The starting design is a nanobody that rests on its target, a tRNA1(Val) (adenine(37)-N6)-methyltransferase from Oscillospiraceae, through all three CDR loops and part of its framework.

Target sequence: MKAERLEPLSRDYSVIVSQSHRFNTDTILLAAFSTPRAGELCADLGTGCGAIPLIWCARAKPRKIYALEIQEEACAMARRSVEYNRLSETVKVVHGDICEIKKYGLPAGEFGTVACNPPYKIDGTGIHNPSEALRVARHETACRFEDIAKAAAHLLRFGGRFFCCMRPERLCGAMLDLRNAGLEPKRLRFVQQRPNRPPFLFLLQANRGGKAGMTVDPVLFIEGSNGFSEEMQQIYGEYTLNKGASGK

Starting nanobody: QVQLVESGGGLVQPGGSLRLSCAASGFTIRTSFMGWFRQDPGKEREFVAALGAMFSNAAYADSVKGRFTISRDNAKNTLYLQMNNPKPEDTAVYYCARLLWFFGDDPLEEADYWGQGTQVTVSS

Residues are numbered sequentially along each chain, not by an antibody scheme. All structures and changes in binding described here come from computation, not experiment.

CDR1 pairs its backbone with target F228. In CDR2, M54 and F55 cover a largely hydrophobic patch that includes target F23, I28 and Y236. CDR3 reaches target N24, Q193 and F200 and forms salt bridges with R194 and E223. Each mutant is compared with the parent, the best design up to that point.

The first mutant changes F to K at position 102, where the CDR3 ring lies against target N24. The result is a predicted loss. No reliable pose emerges, so the lysine's contacts are unknown, but a flexible, charged chain may be a poor substitute for a flat ring here.

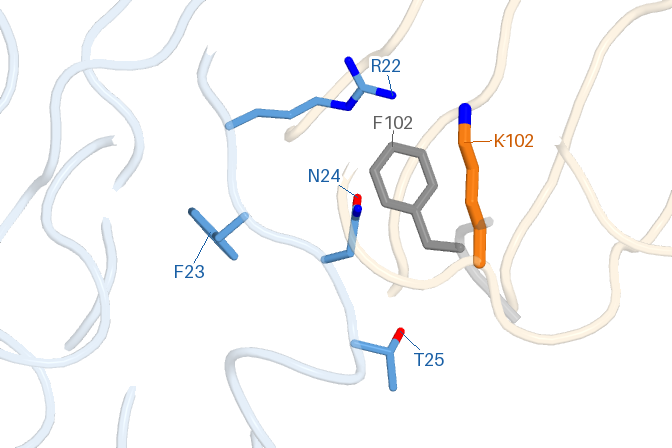
F to K at position 102, laid onto the parent's pose near target R22, F23, N24 and T25, with the old side chain gray, the new orange and target residues blue. Throughout, dashed lines are the polar contacts of just the one model drawn; the text goes by what most predictions agree on, which may be fewer bonds.

The second combines F to S at position 27 with F to M at position 103. These rings only graze target N226 and N24, respectively. A predicted gain makes this mutant the parent. S27 remains marginal, while M103 settles against target D26 and Y120. Methionine may bend into a space that the rigid ring cannot use, though either mutation could be responsible.

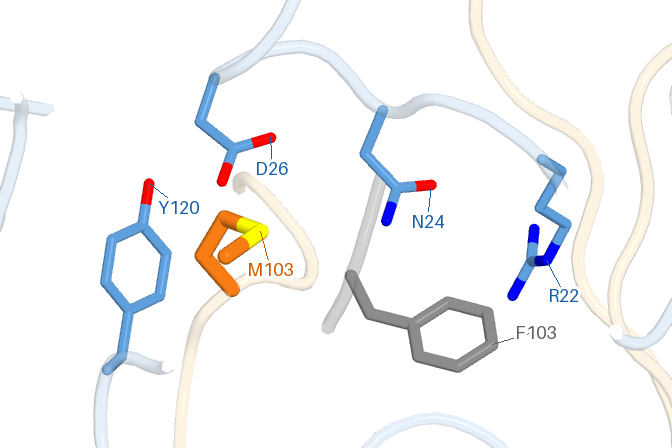
F to M at position 103, with target R22, N24, D26 and Y120.

Next comes L to I at position 100, a CDR3 residue resting on target Q193. Predicted binding is essentially unchanged, and the parent stays. The pose shifts, but isoleucine keeps the same partner, suggesting that the branching of this side chain matters little.

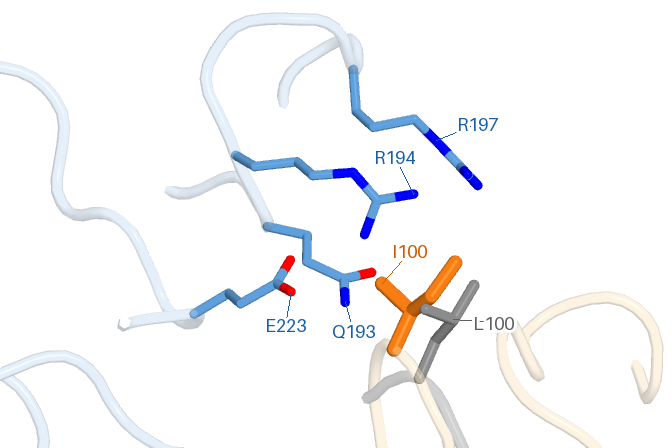
L to I at position 100, with target Q193, R194, R197 and E223.

Further along CDR3, P to D at position 107 is paired with E to N at position 110. The proline touches target H128, and the glutamate has no lasting partner. The prediction hardly moves, so neither mutation is kept. Both new residues lack stable contacts, while in a shifted pose binder F102 gains backbone hydrogen bonds to target T25, perhaps offsetting the proline's contact.

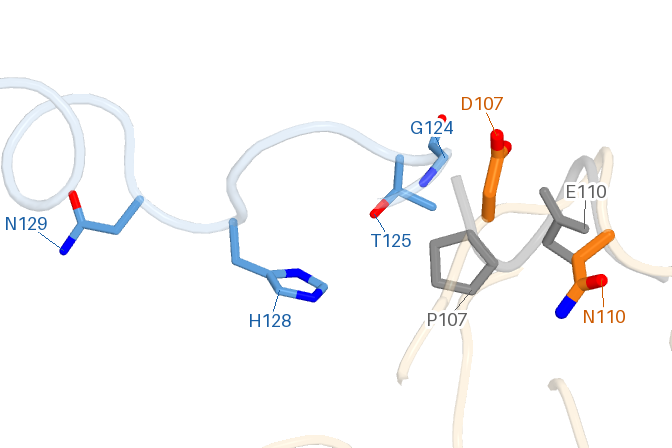
P to D at position 107 and E to N at position 110, with target G124, T125, H128 and N129.

The fifth mutant carries G to S at position 52 and W to Y at position 101. The CDR2 glycine makes no consistent contact, whereas the tryptophan lies on target F200 and hydrogen-bonds to Q193 through its backbone. Together they bring a predicted gain and are carried forward. Y101 retains F200, adds T25 and hydrogen-bonds to R167, plausibly because tyrosine offers both a ring and a polar tip. S52 brushes target Y236, which binder F33 now also meets, so the credit may be shared.

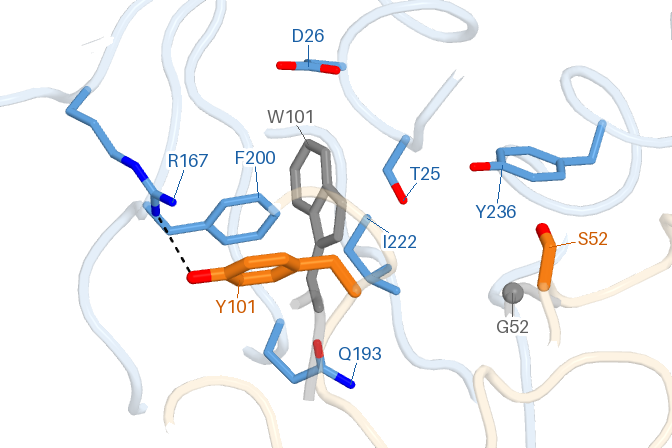
W to Y at position 101 and G to S at position 52, with target T25, D26, R167, Q193, F200, I222 and Y236.

S to F at position 27 then accompanies D to G at position 106. The serine skims target N226, and the aspartate has no regular partner. This pair gives a predicted loss and is dropped. Neither new residue adds a contact. Elsewhere, target R197 exchanges its contact with binder L100 for a salt bridge to E110, and binder G104 bonds to target N24. These changes do not clearly explain the result.

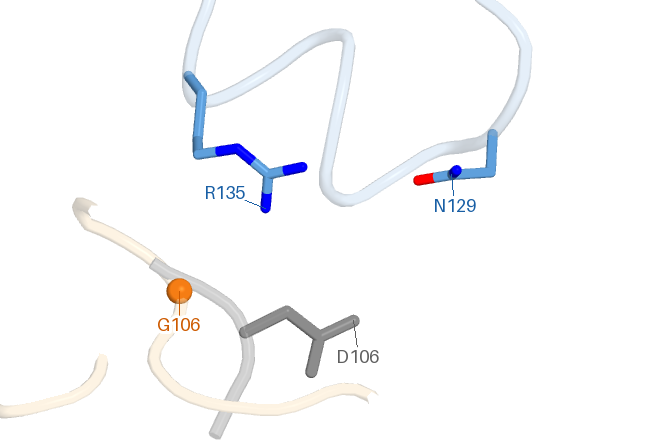
D to G at position 106, with target N129 and R135.

In CDR2, A to I at position 53 replaces a methyl group lying against target F228. The predicted loss is large, and alanine stays. Isoleucine still meets F228, but the pose moves, breaking hydrogen bonds to target N226 and E7 and separating binder F33 from target Y236. The site probably lacks room for a bulky, branched residue.

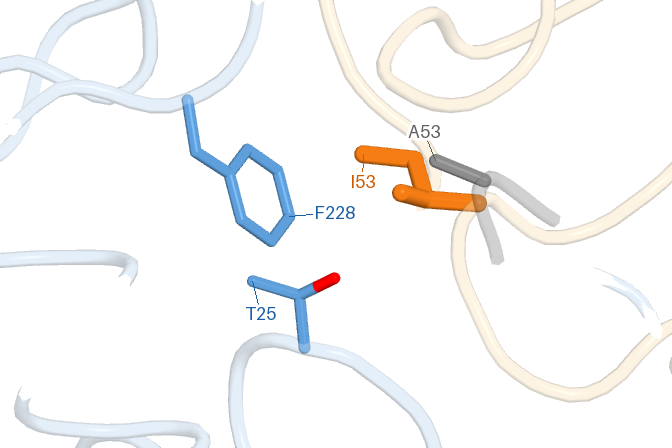
A to I at position 53, with the old binder laid onto the new pose beside target T25 and F228.

The eighth mutant makes three changes: N to F at position 57, Y to F at position 101 and D to W at position 105. The asparagine hydrogen-bonds to target E7 and the F23 backbone, the tyrosine bonds to R167 while touching T25 and F200, and the aspartate has no stable partner. A large predicted loss rules out the combination. F57 spreads over target R5, E7, V17 and F23, F101 meets T25 and I222, and W105 reaches R22 and N24. However, the hydrogen bonds of positions 57 and 101 disappear, and the shifted CDR1 loses its backbone pairing with target F228. The added packing apparently cannot replace these polar anchors, although no single mutation can be blamed.

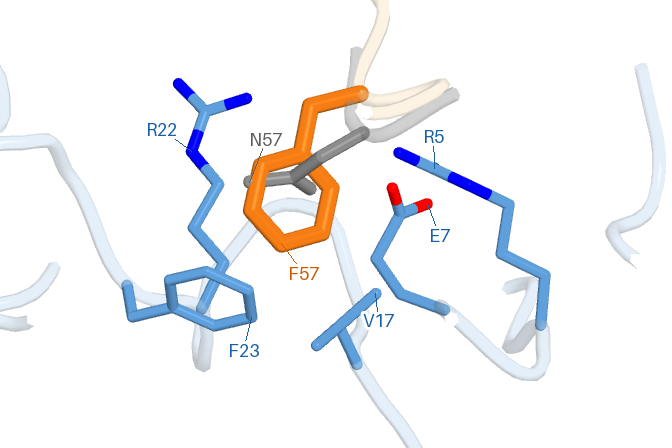
N to F at position 57, with target R5, E7, V17, R22 and F23.

D to Y at position 112 alters the CDR3 residue that forms a salt bridge with target R194. It yields a predicted gain and enters the parent. Tyrosine lies against target Q193 and E223 and hydrogen-bonds to the latter, while binder R98 is no longer close to the like-charged R194. Packing combined with a hydrogen bond seems to be worth more here than the ion pair.

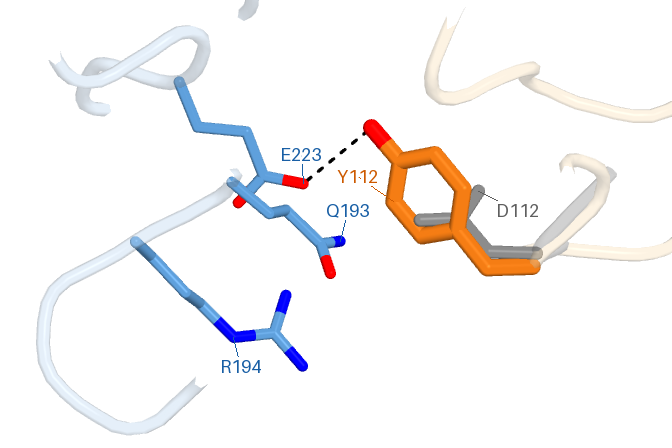
D to Y at position 112, with target Q193, R194 and E223.

The tenth mutant joins S to F at position 27 with M to F at position 103. In the current parent, the serine lightly touches target N226, and the methionine R22 and N24. Restoring both original rings causes a large predicted loss, so the parent is retained. F27 stays peripheral and F103 lies against target N24, but binder A59, Y101 and Y112 lose packing with target R22, D26 and E223, respectively. A ring at 103 may unsettle its neighbors, though the two mutations again cannot be separated.

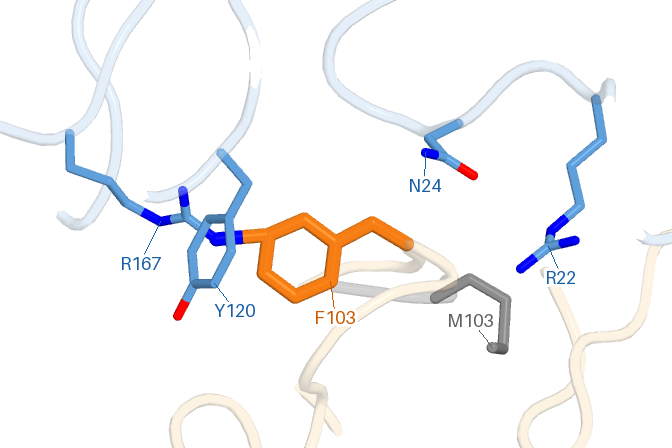
M to F at position 103, with target R22, N24, Y120 and R167.

R to K at position 30 is tested with A to G at position 58. The CDR1 arginine has no persistent contact, and the CDR2 alanine grazes target R5, Q19 and R22. The pair is rejected with a large predicted loss. K30 finds no partner and G58 only brushes R22, yet the pose shifts and CDR1 loses its backbone bonds to target N226 and F228. The old contacts are too slight to explain this, so an effect on loop shape is possible.

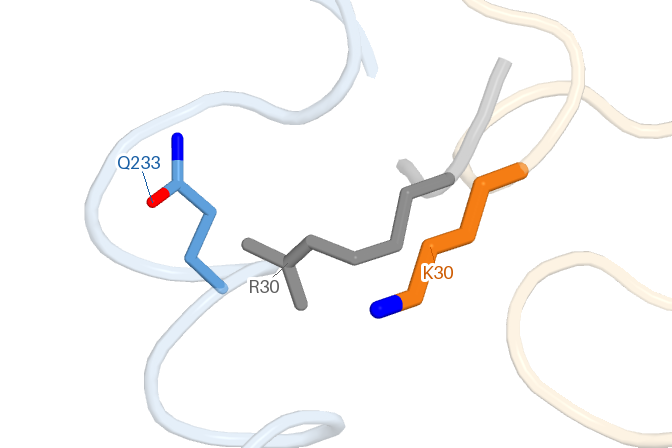
R to K at position 30, with target Q233.

The twelfth mutant alters CDR3 with L to R at position 100, G to N at position 104 and E to Q at position 110. The leucine rests on target Q193 and F200, while the other two have no firm contacts. With a predicted gain, all three pass into the parent. R100 both touches and hydrogen-bonds to Q193, N104 bonds to target R22 and N24, and Q110 remains free. The new hydrogen bonds may outweigh the repulsion between R100 and nearby target R197, but the individual contributions are unresolved.

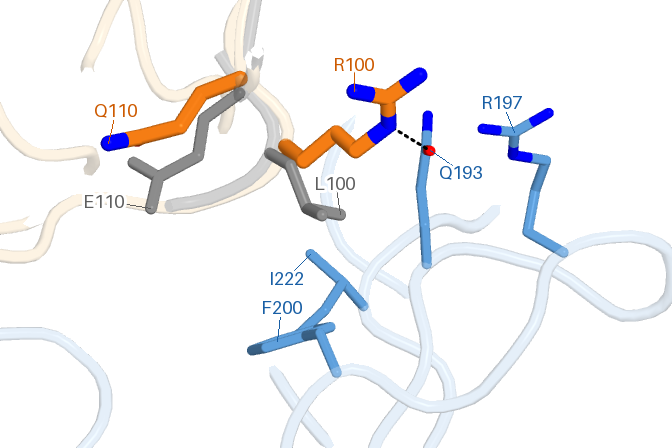
L to R at position 100 and E to Q at position 110, with target Q193, R197, F200 and I222.

S to F at position 27 and D to G at position 106 return on this parent, where the serine still skims target N226 and the aspartate remains unpaired. Predicted binding is about level, and the parent stands. The new residues again add no contacts, and binder Y112 loosens its hold on target Q193 and E223. Given its earlier predicted loss, the pair's effect seems to depend on the surrounding sequence.

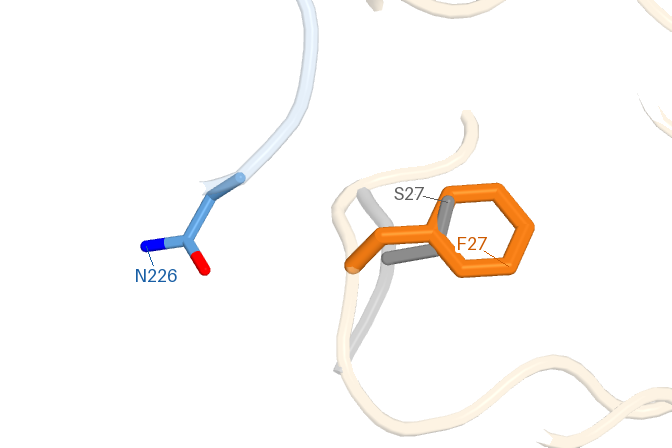
S to F at position 27, with target N226.

Another mutant couples N to F at position 57 with D to F at position 106. The asparagine touches target R22 and F23 and bonds to the F23 backbone, while the aspartate is uninvolved. A predicted loss follows, and both are discarded. F57 contacts target E7, R22 and F23, with a backbone bond to E7, and F106 just reaches R22. The bond to F23 is gone, as is that from binder N104 to target R22. Both mutants with F57 lose the F23 bond, which suggests that the amide matters, although neither tests it alone.

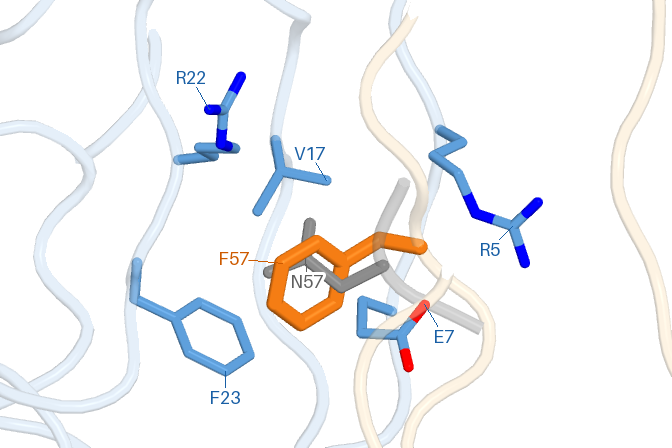
N to F at position 57, with target R5, E7, V17, R22 and F23.

F to W at position 102 is combined with D to E at position 106. The phenylalanine lies against target R22 and N24, with its backbone bonded to T25, and the aspartate still lacks a partner. The outcome is a large predicted loss, leaving the parent in place. W102 keeps the backbone bonds and adds a hydrogen bond to N24, but leaves R22, and binder Y101 and M103 both lose target T25. E106 makes no stable contact. The larger ring may crowd the loop. Together with the lysine result, this suggests a close fit for phenylalanine, though an effect of E106 cannot be excluded.

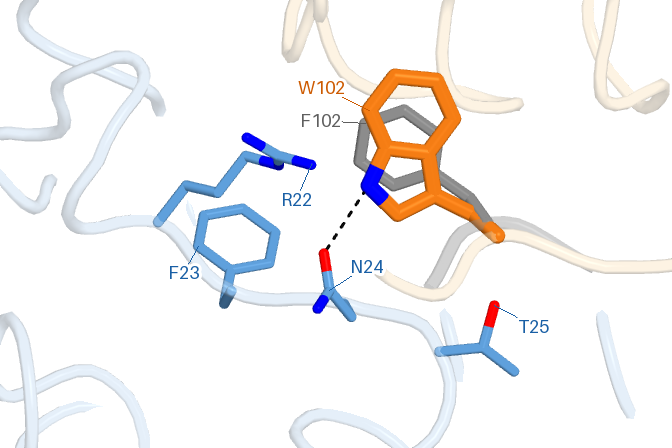
F to W at position 102, with target R22, F23, N24 and T25.

The best design overall is the twelfth mutant, which differs from the start by S27, S52, R100, Y101, M103, N104, Q110 and Y112. It shows a large predicted gain over the starting nanobody, and its interface is modelled with confidence.

Final nanobody: QVQLVESGGGLVQPGGSLRLSCAASGSTIRTSFMGWFRQDPGKEREFVAALSAMFSNAAYADSVKGRFTISRDNAKNTLYLQMNNPKPEDTAVYYCARLRYFMNDDPLEQAYYWGQGTQVTVSS

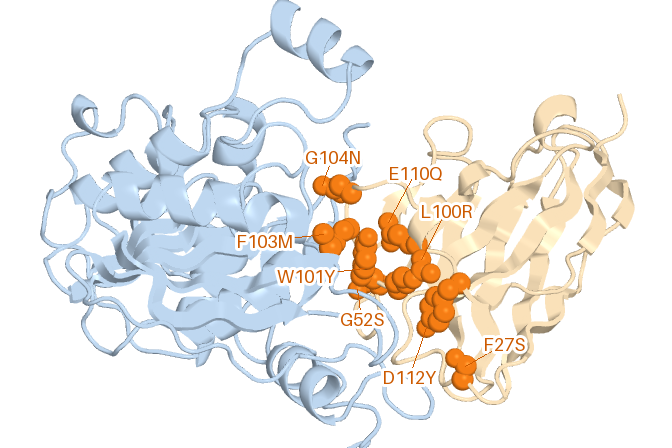
The final complex, with the target pale blue, the binder pale orange and side chains that differ from the start as orange spheres.

On this target, the predictions favor a binder that keeps T28 and T31 paired with the backbone of target N226 and F228, and covers the patch around target F23, F228 and Y236 with hydrophobic side chains at 33, 54 and 55. Beside these, they favor a small residue at 53 and an amide at 57 that bonds to the F23 backbone. In CDR3, the preferred arrangement has phenylalanine at 102, flexible methionine at 103 and a polar residue at 104 along target R22 to D26, with tyrosine at 101 spanning target T25, F200 and R167. Around target Q193 and E223, the R98 salt bridge is joined by side chains that both pack and hydrogen-bond, arginine at 100 and tyrosine at 112. Of these preferences, only those at 53, 102 and 112 have support from single mutations. The predictions argue against bulk at 53, lysine at 102 and, less certainly, tryptophan at 102 or phenylalanine at 57 and 103. They also disfavor changes, however conservative, that disturb the backbone pairing between CDR1 and the target.